# Tuning a nanobody against a Conyzicola TPM domain protein

The target is a TPM domain-containing protein from Conyzicola, possibly just one domain of it: MDPIDRHIADLEPLTTDELIEQRVSSLVGRAVNRQVWLLFLHADAVQSPLVMPISDLPATPTADDLDNWSYFITETTEAAGATSLIVVIERFAGTRLNDNDRAWARFVSDGCRQAGVPLRAVALSHRRGVRLVSDGEYRGGG

The starting binder is a 114-residue nanobody: QVQLVESGGGLVQVGGSLRLSCVVSGSTFDGYRQGWYRQAPGKRREMVADIWDGGPKAYAGSVKGRFTISRDNAKKTSYLQMNNVKPEDTGVYYCRLGDKGSYWGQGTQVTVSS

In silico complex, binder last:
Amino acid sequence: MDPIDRHIADLEPLTTDELIEQRVSSLVGRAVNRQVWLLFLHADAVQSPLVMPISDLPATPTADDLDNWSYFITETTEAAGATSLIVVIERFAGTRLNDNDRAWARFVSDGCRQAGVPLRAVALSHRRGVRLVSDGEYRGGG
Amino acid sequence: QVQLVESGGGLVQVGGSLRLSCVVSGSTFDGYRQGWYRQAPGKRREMVADIWDGGPKAYAGSVKGRFTISRDNAKKTSYLQMNNVKPEDTGVYYCRLGDKGSYWGQGTQVTVSS
Repeated sequence: MDPIDRHIADLEPLTTDELIEQRVSSLVGRAVNRQVWLLFLHADAVQSPLVMPISDLPATPTADDLDNWSYFITETTEAAGATSLIVVIERFAGTRLNDNDRAWARFVSDGCRQAGVPLRAVALSHRRGVRLVSDGEYRGGG
Repeated sequence: QVQLVESGGGLVQVGGSLRLSCVVSGSTFDGYRQGWYRQAPGKRREMVADIWDGGPKAYAGSVKGRFTISRDNAKKTSYLQMNNVKPEDTGVYYCRLGDKGSYWGQGTQVTVSS
């Protein structure tokens, strides 16, 4: 495992949504790029040093890619020694999810479900900071 | 038979640059994820970068901003451009075809010296 920074080496368990939001705020912060991040948690909720920003994403995910993304989630979760993950959607816009954000959140959530990897949280990195996203904001018809 | 051949490894000074190539033969390349991994002595093989056909790229956080992955489907080749290298980048670099089953190259050694 490669350390990414000293705050990854801070091994406090992320056992609450507040702790997760604080960690994502420290690690990702307000949006400066358009990326999706995978962050990995061990069974004791301690964050793995493996941090995976993913760039150059199409506006919406391609359904045909789900198997490849599911396999990627499986491989990286195993490499991290992790049992769950956090997804961060980063883009330079406001605090409300747009259609593209919802499509990506659903797609990664579906990939996690197919991989059998629990999705602990979805976070949004926006123009002014970070907030957690509830399932209802991207699931269902709207 | 599927073959993956890495090239471009060698000795590089801290802060320097190196470009690795991976040529795939005996399999389709289009539509599949291509990855780069590395293994330092005494450590597990770790993921470095992946590239999906269609554009998305993933990087380990430790290399983000310093390394760039790219691909050329016509040549069935992926590239890993390593810039601003650090001593912790030393290791054997392997390419991988991200499909069902694992196809790996033999690896190419990268050694970062002071």

The site pairs a helical face of the target (D65, N68, W69, Y71, F72, E75) with a neighboring stretch of strand and loop (V51 to P58). At the outset, the binder's R33, M47, D50, W52 and A58 gather around target F72, its CDR2 loop runs along the strand, and its R96 reaches Y71 and E75. Numbering is sequential along each chain and follows no antibody scheme.

All structures and binding effects here are computed estimates that still need experimental confirmation. Each step mutates the incumbent, the best design so far, and is compared with it.

## Step 1: G31K

The interface after G31K is predicted to be about as stable as before. This CDR1 position hydrogen-bonds to target N68 through its backbone, which lysine does just as glycine did. The new side chain finds no partner. Elsewhere, binder K100 gains contact with target Y71, while binder P56 leaves target P58. The starting design stays the incumbent.

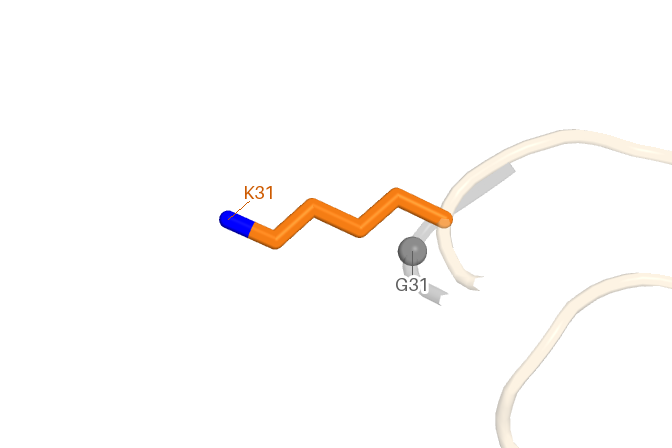
G31K, with the old side chain in gray and the new one in orange; target residues, blue in these close-ups, are too distant to appear here. Each close-up shows one of several predicted models, with close polar atoms joined by dashes; only those that persist from model to model count as bonds in the text.

## Step 2: D30S/R33L

When it comes to D30S/R33L, predicted binding gets better. CDR1 position 30 has no lasting target contact as either residue. At 33, arginine lay against target F72, whereas leucine rests on N68 and hydrogen-bonds to it through the backbone. Binder W52 also picks up target I54, though some contacts fall away, including binder Y59's backbone bond to P53.

A compact, uncharged side chain may settle more easily against this helix, but this step cannot divide the credit. Both mutations carry forward.

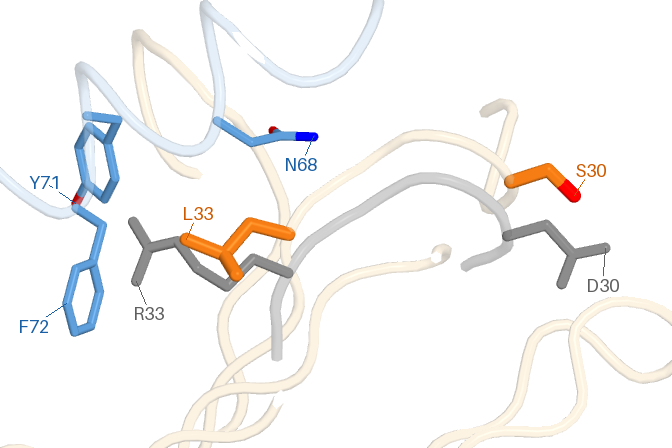
D30S/R33L beside target N68, Y71 and F72.

## Step 3: R96K

R96K produces much looser predicted binding than the incumbent. The CDR3 arginine lies against target Y71 and hydrogen-bonds to it, and with lysine the model finds no reliable binding arrangement. Since the charge is unchanged, the likely loss is arginine's broad, flat tip, which can cover a ring and donate several hydrogen bonds. R96 stays.

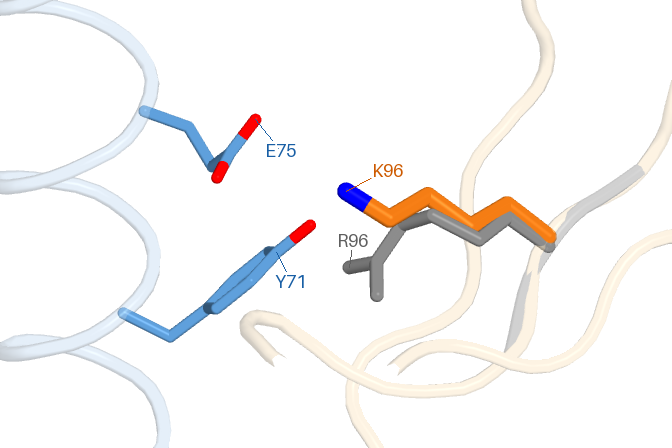
R96K laid onto the incumbent's pose, with target Y71 and E75.

## Step 4: G54S

The G54S variant's computed affinity rises above the incumbent's. This CDR2 glycine only grazed target P58, while serine hydrogen-bonds to target D65. A small hydroxyl is a natural partner for a carboxylate, and probably adds an anchor without crowding the loop. Binder L33 also gains contact with F72, although binder S102 loses a hydrogen bond to Y71. G54S joins the incumbent.

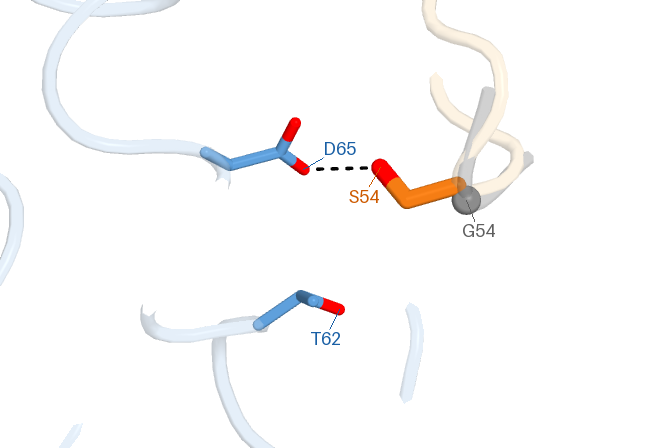
G54S near target T62 and D65.

## Step 5: P56N/A58L

The modelled interface after P56N/A58L is far less stable. In the incumbent's CDR2, P56 nestles against target L57, P58 and W69, and A58 against M52 and F72. The variant has no trustworthy pose. Asparagine gives up proline's rigid, nonpolar ring, and leucine may be too big for alanine's place, so either could be responsible. Neither is kept.

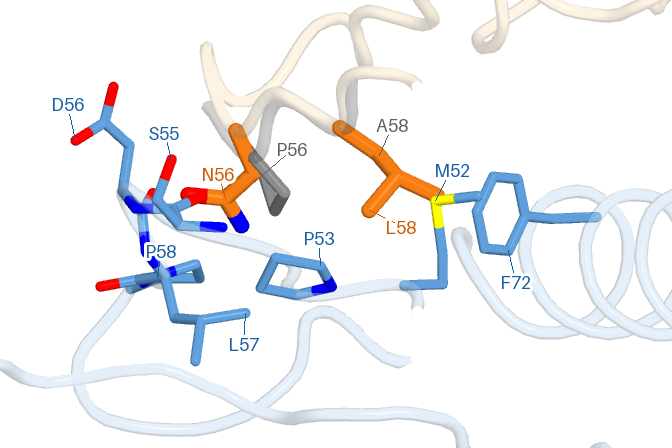
P56N/A58L laid onto the incumbent's pose, with target M52, L57, P58 and F72.

## Step 6: L33I/W52Y

With L33I/W52Y, predicted binding gets much worse. Binder L33 touches target N68, Y71 and F72, while W52 covers I54, W69 and F72. After the swap, the model cannot place the binder with confidence. Isoleucine branches closer to the backbone, and tyrosine brings a hydroxyl to a largely nonpolar patch. Either might upset the fit around F72, and the incumbent stands.

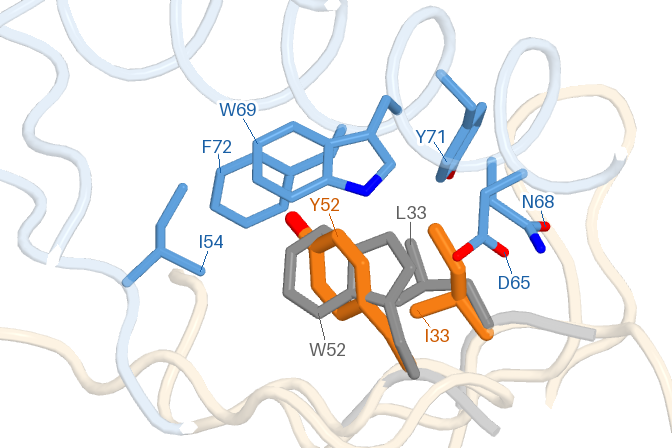
L33I/W52Y laid onto the incumbent's pose, with target I54, N68, W69 and F72.

## Step 7: G31Y/D99R

G31Y/D99R gives looser binding than the incumbent in the model. Position 31 again keeps its backbone bond to target N68 and adds nothing. In CDR3, D99 sits against target D67, an awkward pairing of like charges. Arginine removes that repulsion but forms no salt bridge, merely brushing D64, D67, N68 and Y71. Binder P56 also loses W69.

Lost packing may outweigh the better charge match, or the tyrosine may be at fault. Both mutations are dropped.

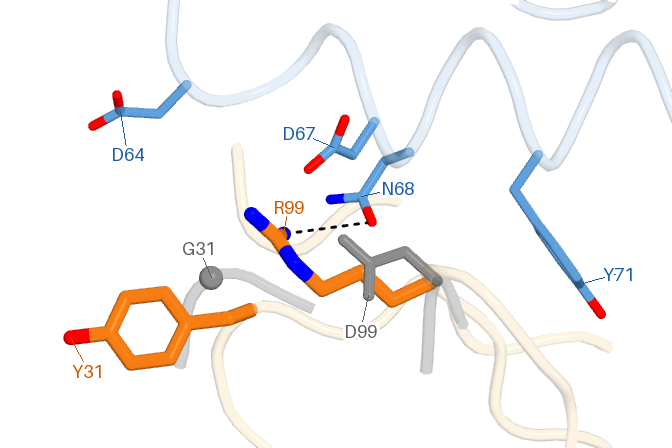
G31Y/D99R with target D64, D67, N68 and Y71.

## Step 8: P56F

The P56F variant's predicted affinity sinks far below the incumbent's. Proline's contacts with target L57, P58 and W69 give way to a complex with no dependable pose. Phenylalanine is nonpolar too, so that quality alone is not enough. Proline's compact ring, or its restraint of the CDR2 backbone, probably matters. P56 stays.

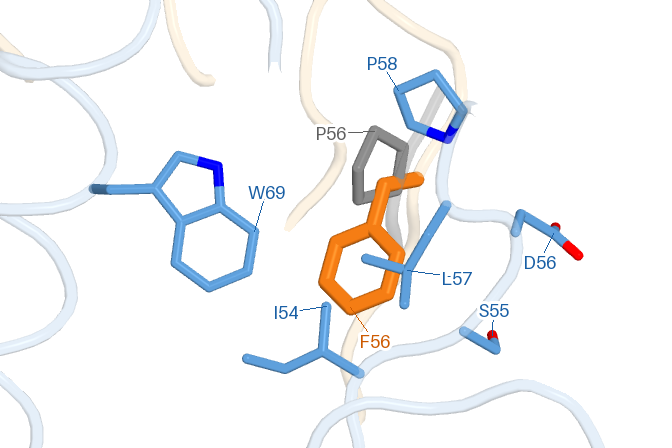
P56F laid onto the incumbent's pose, with target L57, P58 and W69.

## Step 9: G55Y/S102G

The interface after G55Y/S102G is predicted to be far less stable. Binder G55 only skims target S55 and D56, and S102 in CDR3 has no persistent contact. No convincing pose emerges, and these sparse contacts do not explain why. Tyrosine might distort the CDR2 turn, or glycine might loosen CDR3. The incumbent is unchanged.

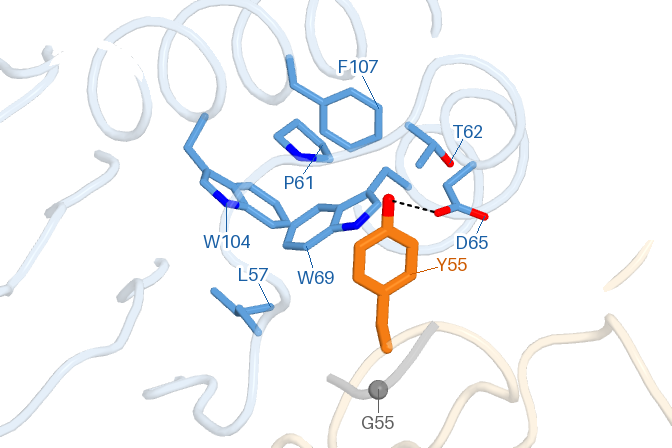
Close-up of G55Y, with target residues including L57, D65 and W69.

## Step 10: G98V

As for G98V, computed binding gets better. The CDR3 glycine hardly reached target Y71, whereas valine sits against it, plausibly giving the ring a nonpolar partner while stiffening the loop. Binder S102 gains a hydrogen bond to target E75.

The gain comes despite the loss of binder L33's contact with Y71, R96's hydrogen bond to Y71 and P56's contact with W69. So that particular bond is probably not all that R96 offers. G98V carries forward.

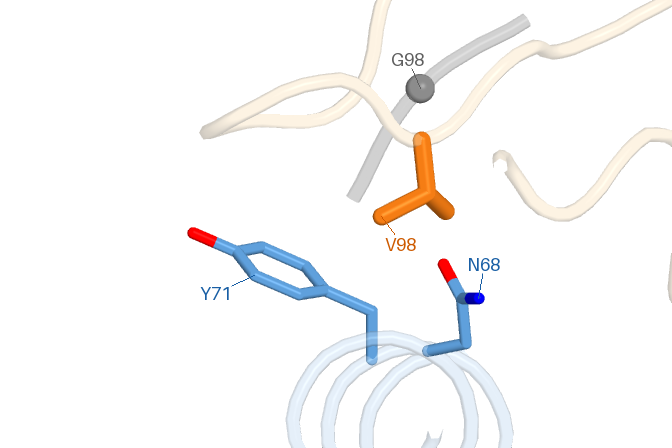
G98V beside target N68 and Y71.

## Step 11: A58M

A58M produces much looser predicted binding than the incumbent. Alanine tucks its methyl group against target M52 and F72, and methionine leaves the model without a credible pose. This single mutation suggests that the space is too tight even for a flexible nonpolar chain, which also fits step 5. A58 stays.

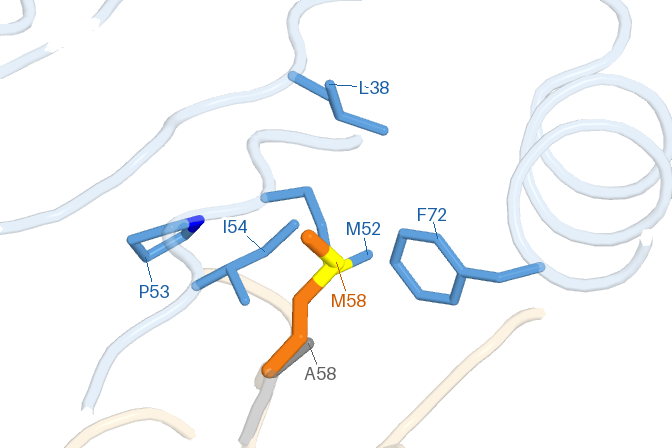
A58M laid onto the incumbent's pose, with target M52, I54 and F72.

## Step 12: Y32W/L33S

The Y32W/L33S variant's modelled affinity falls far below the incumbent's. In CDR1, Y32 only brushed target N68, while tryptophan hydrogen-bonds to D65 and spreads over D65, N68, W69 and F72. Serine at 33, however, gives up leucine's hold on N68 and scarcely reaches F72.

New contacts appear elsewhere, but binder G31 loses its bond to N68, S54 its bond to D65, and K57 its salt bridge to D56. The tryptophan may displace useful interactions, or the serine may leave a gap. Neither is kept.

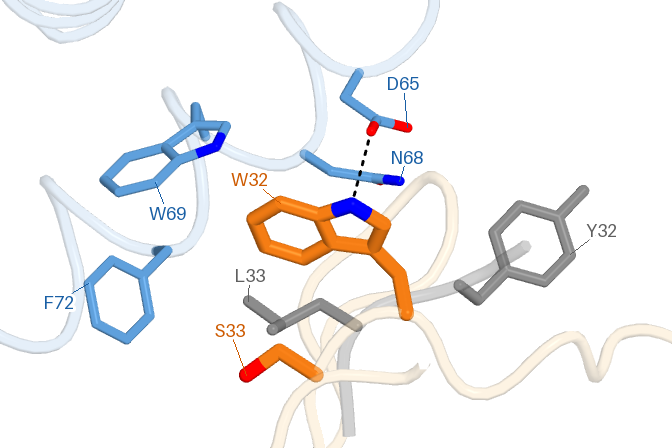
Y32W/L33S with target D65, N68, W69 and F72.

## Step 13: P56H/A58Y

The computed interface after P56H/A58Y is far less stable. Binder P56 had been resting on target L57 and P58, and A58 on M52 and F72. With larger rings at both positions, the binder finds no reliable placement. Crowding is a likely cause, in line with steps 8 and 11, and the incumbent holds.

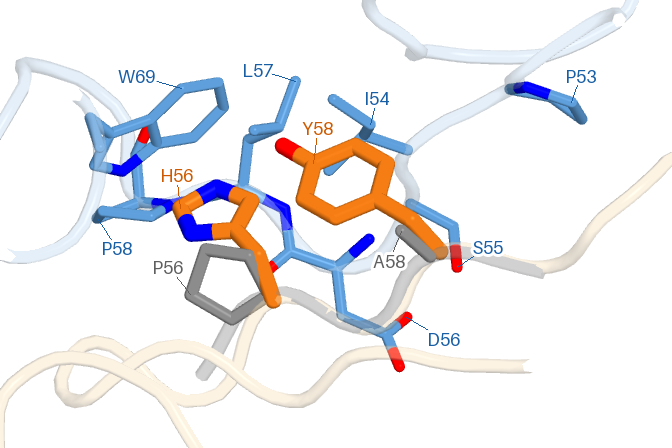
P56H/A58Y laid onto the incumbent's pose, with target I54, L57, P58 and W69.

## Step 14: Y32E

With Y32E, predicted binding stays about where it was. Glutamate, like tyrosine, only grazes target N68, which may be why so large a chemical change matters so little. Binder V98 gains contact with N68 and S102 with Y71, while L33's backbone bond to N68 and K57's salt bridge to D56 disappear. The incumbent keeps Y32.

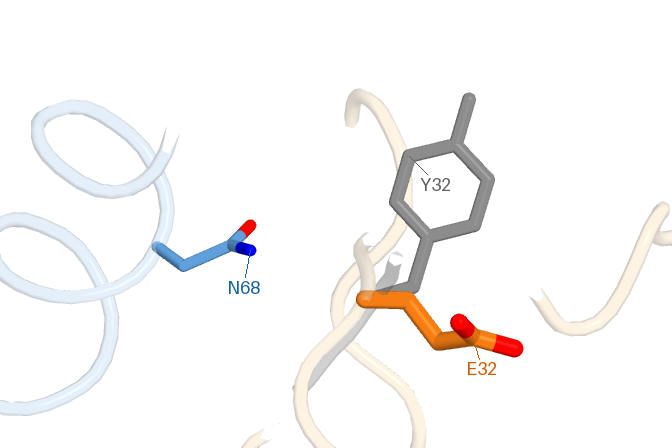
Y32E near target N68.

## Step 15: W52F

W52F gives predicted binding roughly equivalent to the incumbent's. Phenylalanine keeps tryptophan's contacts with target W69 and F72 and trades I54 for N68, while binder P56 regains W69. A smaller ring seems sufficient, so ring size alone is unlikely to explain step 6. With no clear gain, W52 stays.

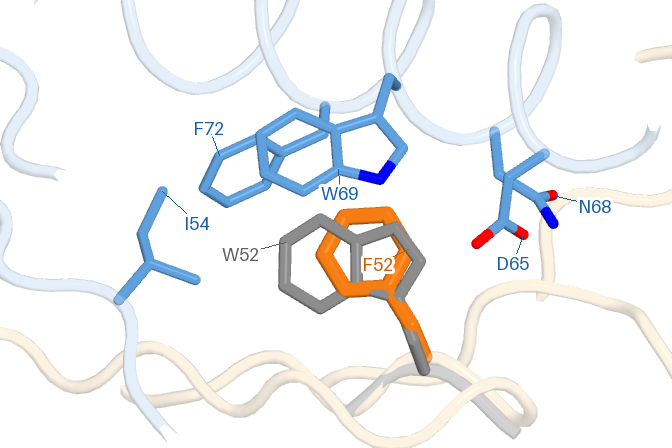
W52F among target I54, N68, W69 and F72.

## Step 16: L33R

The L33R variant's predicted affinity drops below the incumbent's. The restored arginine still touches target N68 and F72, but lacks leucine's backbone bond to N68. Binder S102 loses its bond to E75, while P56 gains W69. This reversal isolates position 33 and suggests that leucine contributed to the gain in step 2, perhaps by fitting better beside F72. L33 stays.

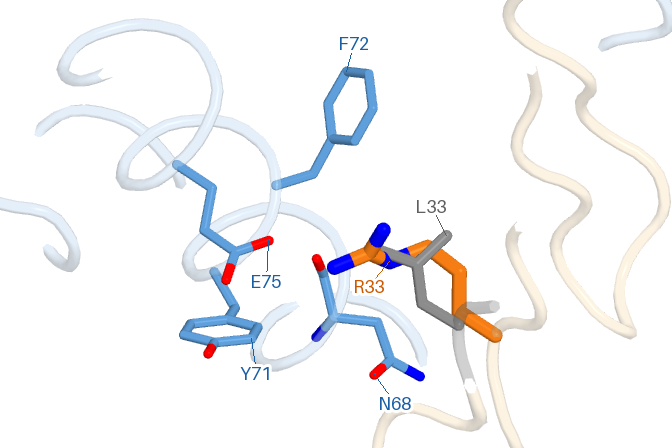
L33R with target N68, Y71, F72 and E75.

## What this target wants

The best design comes from step 10 and carries D30S/R33L/G54S/G98V. It has a confidently modelled interface and is predicted to bind far better than the start: QVQLVESGGGLVQVGGSLRLSCVVSGSTFSGYLQGWYRQAPGKRREMVADIWDSGPKAYAGSVKGRFTISRDNAKKTSYLQMNNVKPEDTGVYYCRLVDKGSYWGQGTQVTVSS

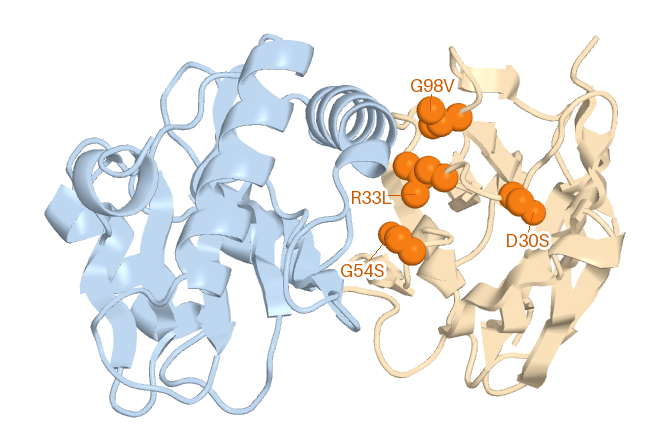
The final complex, with the target in pale blue, the binder in pale orange and side chains that differ from the start as orange spheres.

The predictions favor a close, mostly nonpolar fit around target F72: leucine at binder position 33, tryptophan or phenylalanine at 52, and a small alanine at 58. Proline at 56 suits the target's L57 and P58, and valine at 98 suits its Y71.

Around that core, the models favor partners for the target's acidic residues. Binder S54 hydrogen-bonds to D65, K57 pairs with D56, and R96 forms a salt bridge with E75, which S102 also reaches. Backbone bonds from binder G31 and L33 to N68, and from K57 to S55, help align the chains, while framework residues Y37, R44 and M47 extend the contact to T76 and E78.

The predictions argue against bulk at 56 or 58, lysine at 96 and arginine at 33. Lysine at 31 and glutamate at 32 are tolerated but bring no clear benefit. Overall, they favor small additions beside a nearby target partner that leave the snug CDR2 fit intact.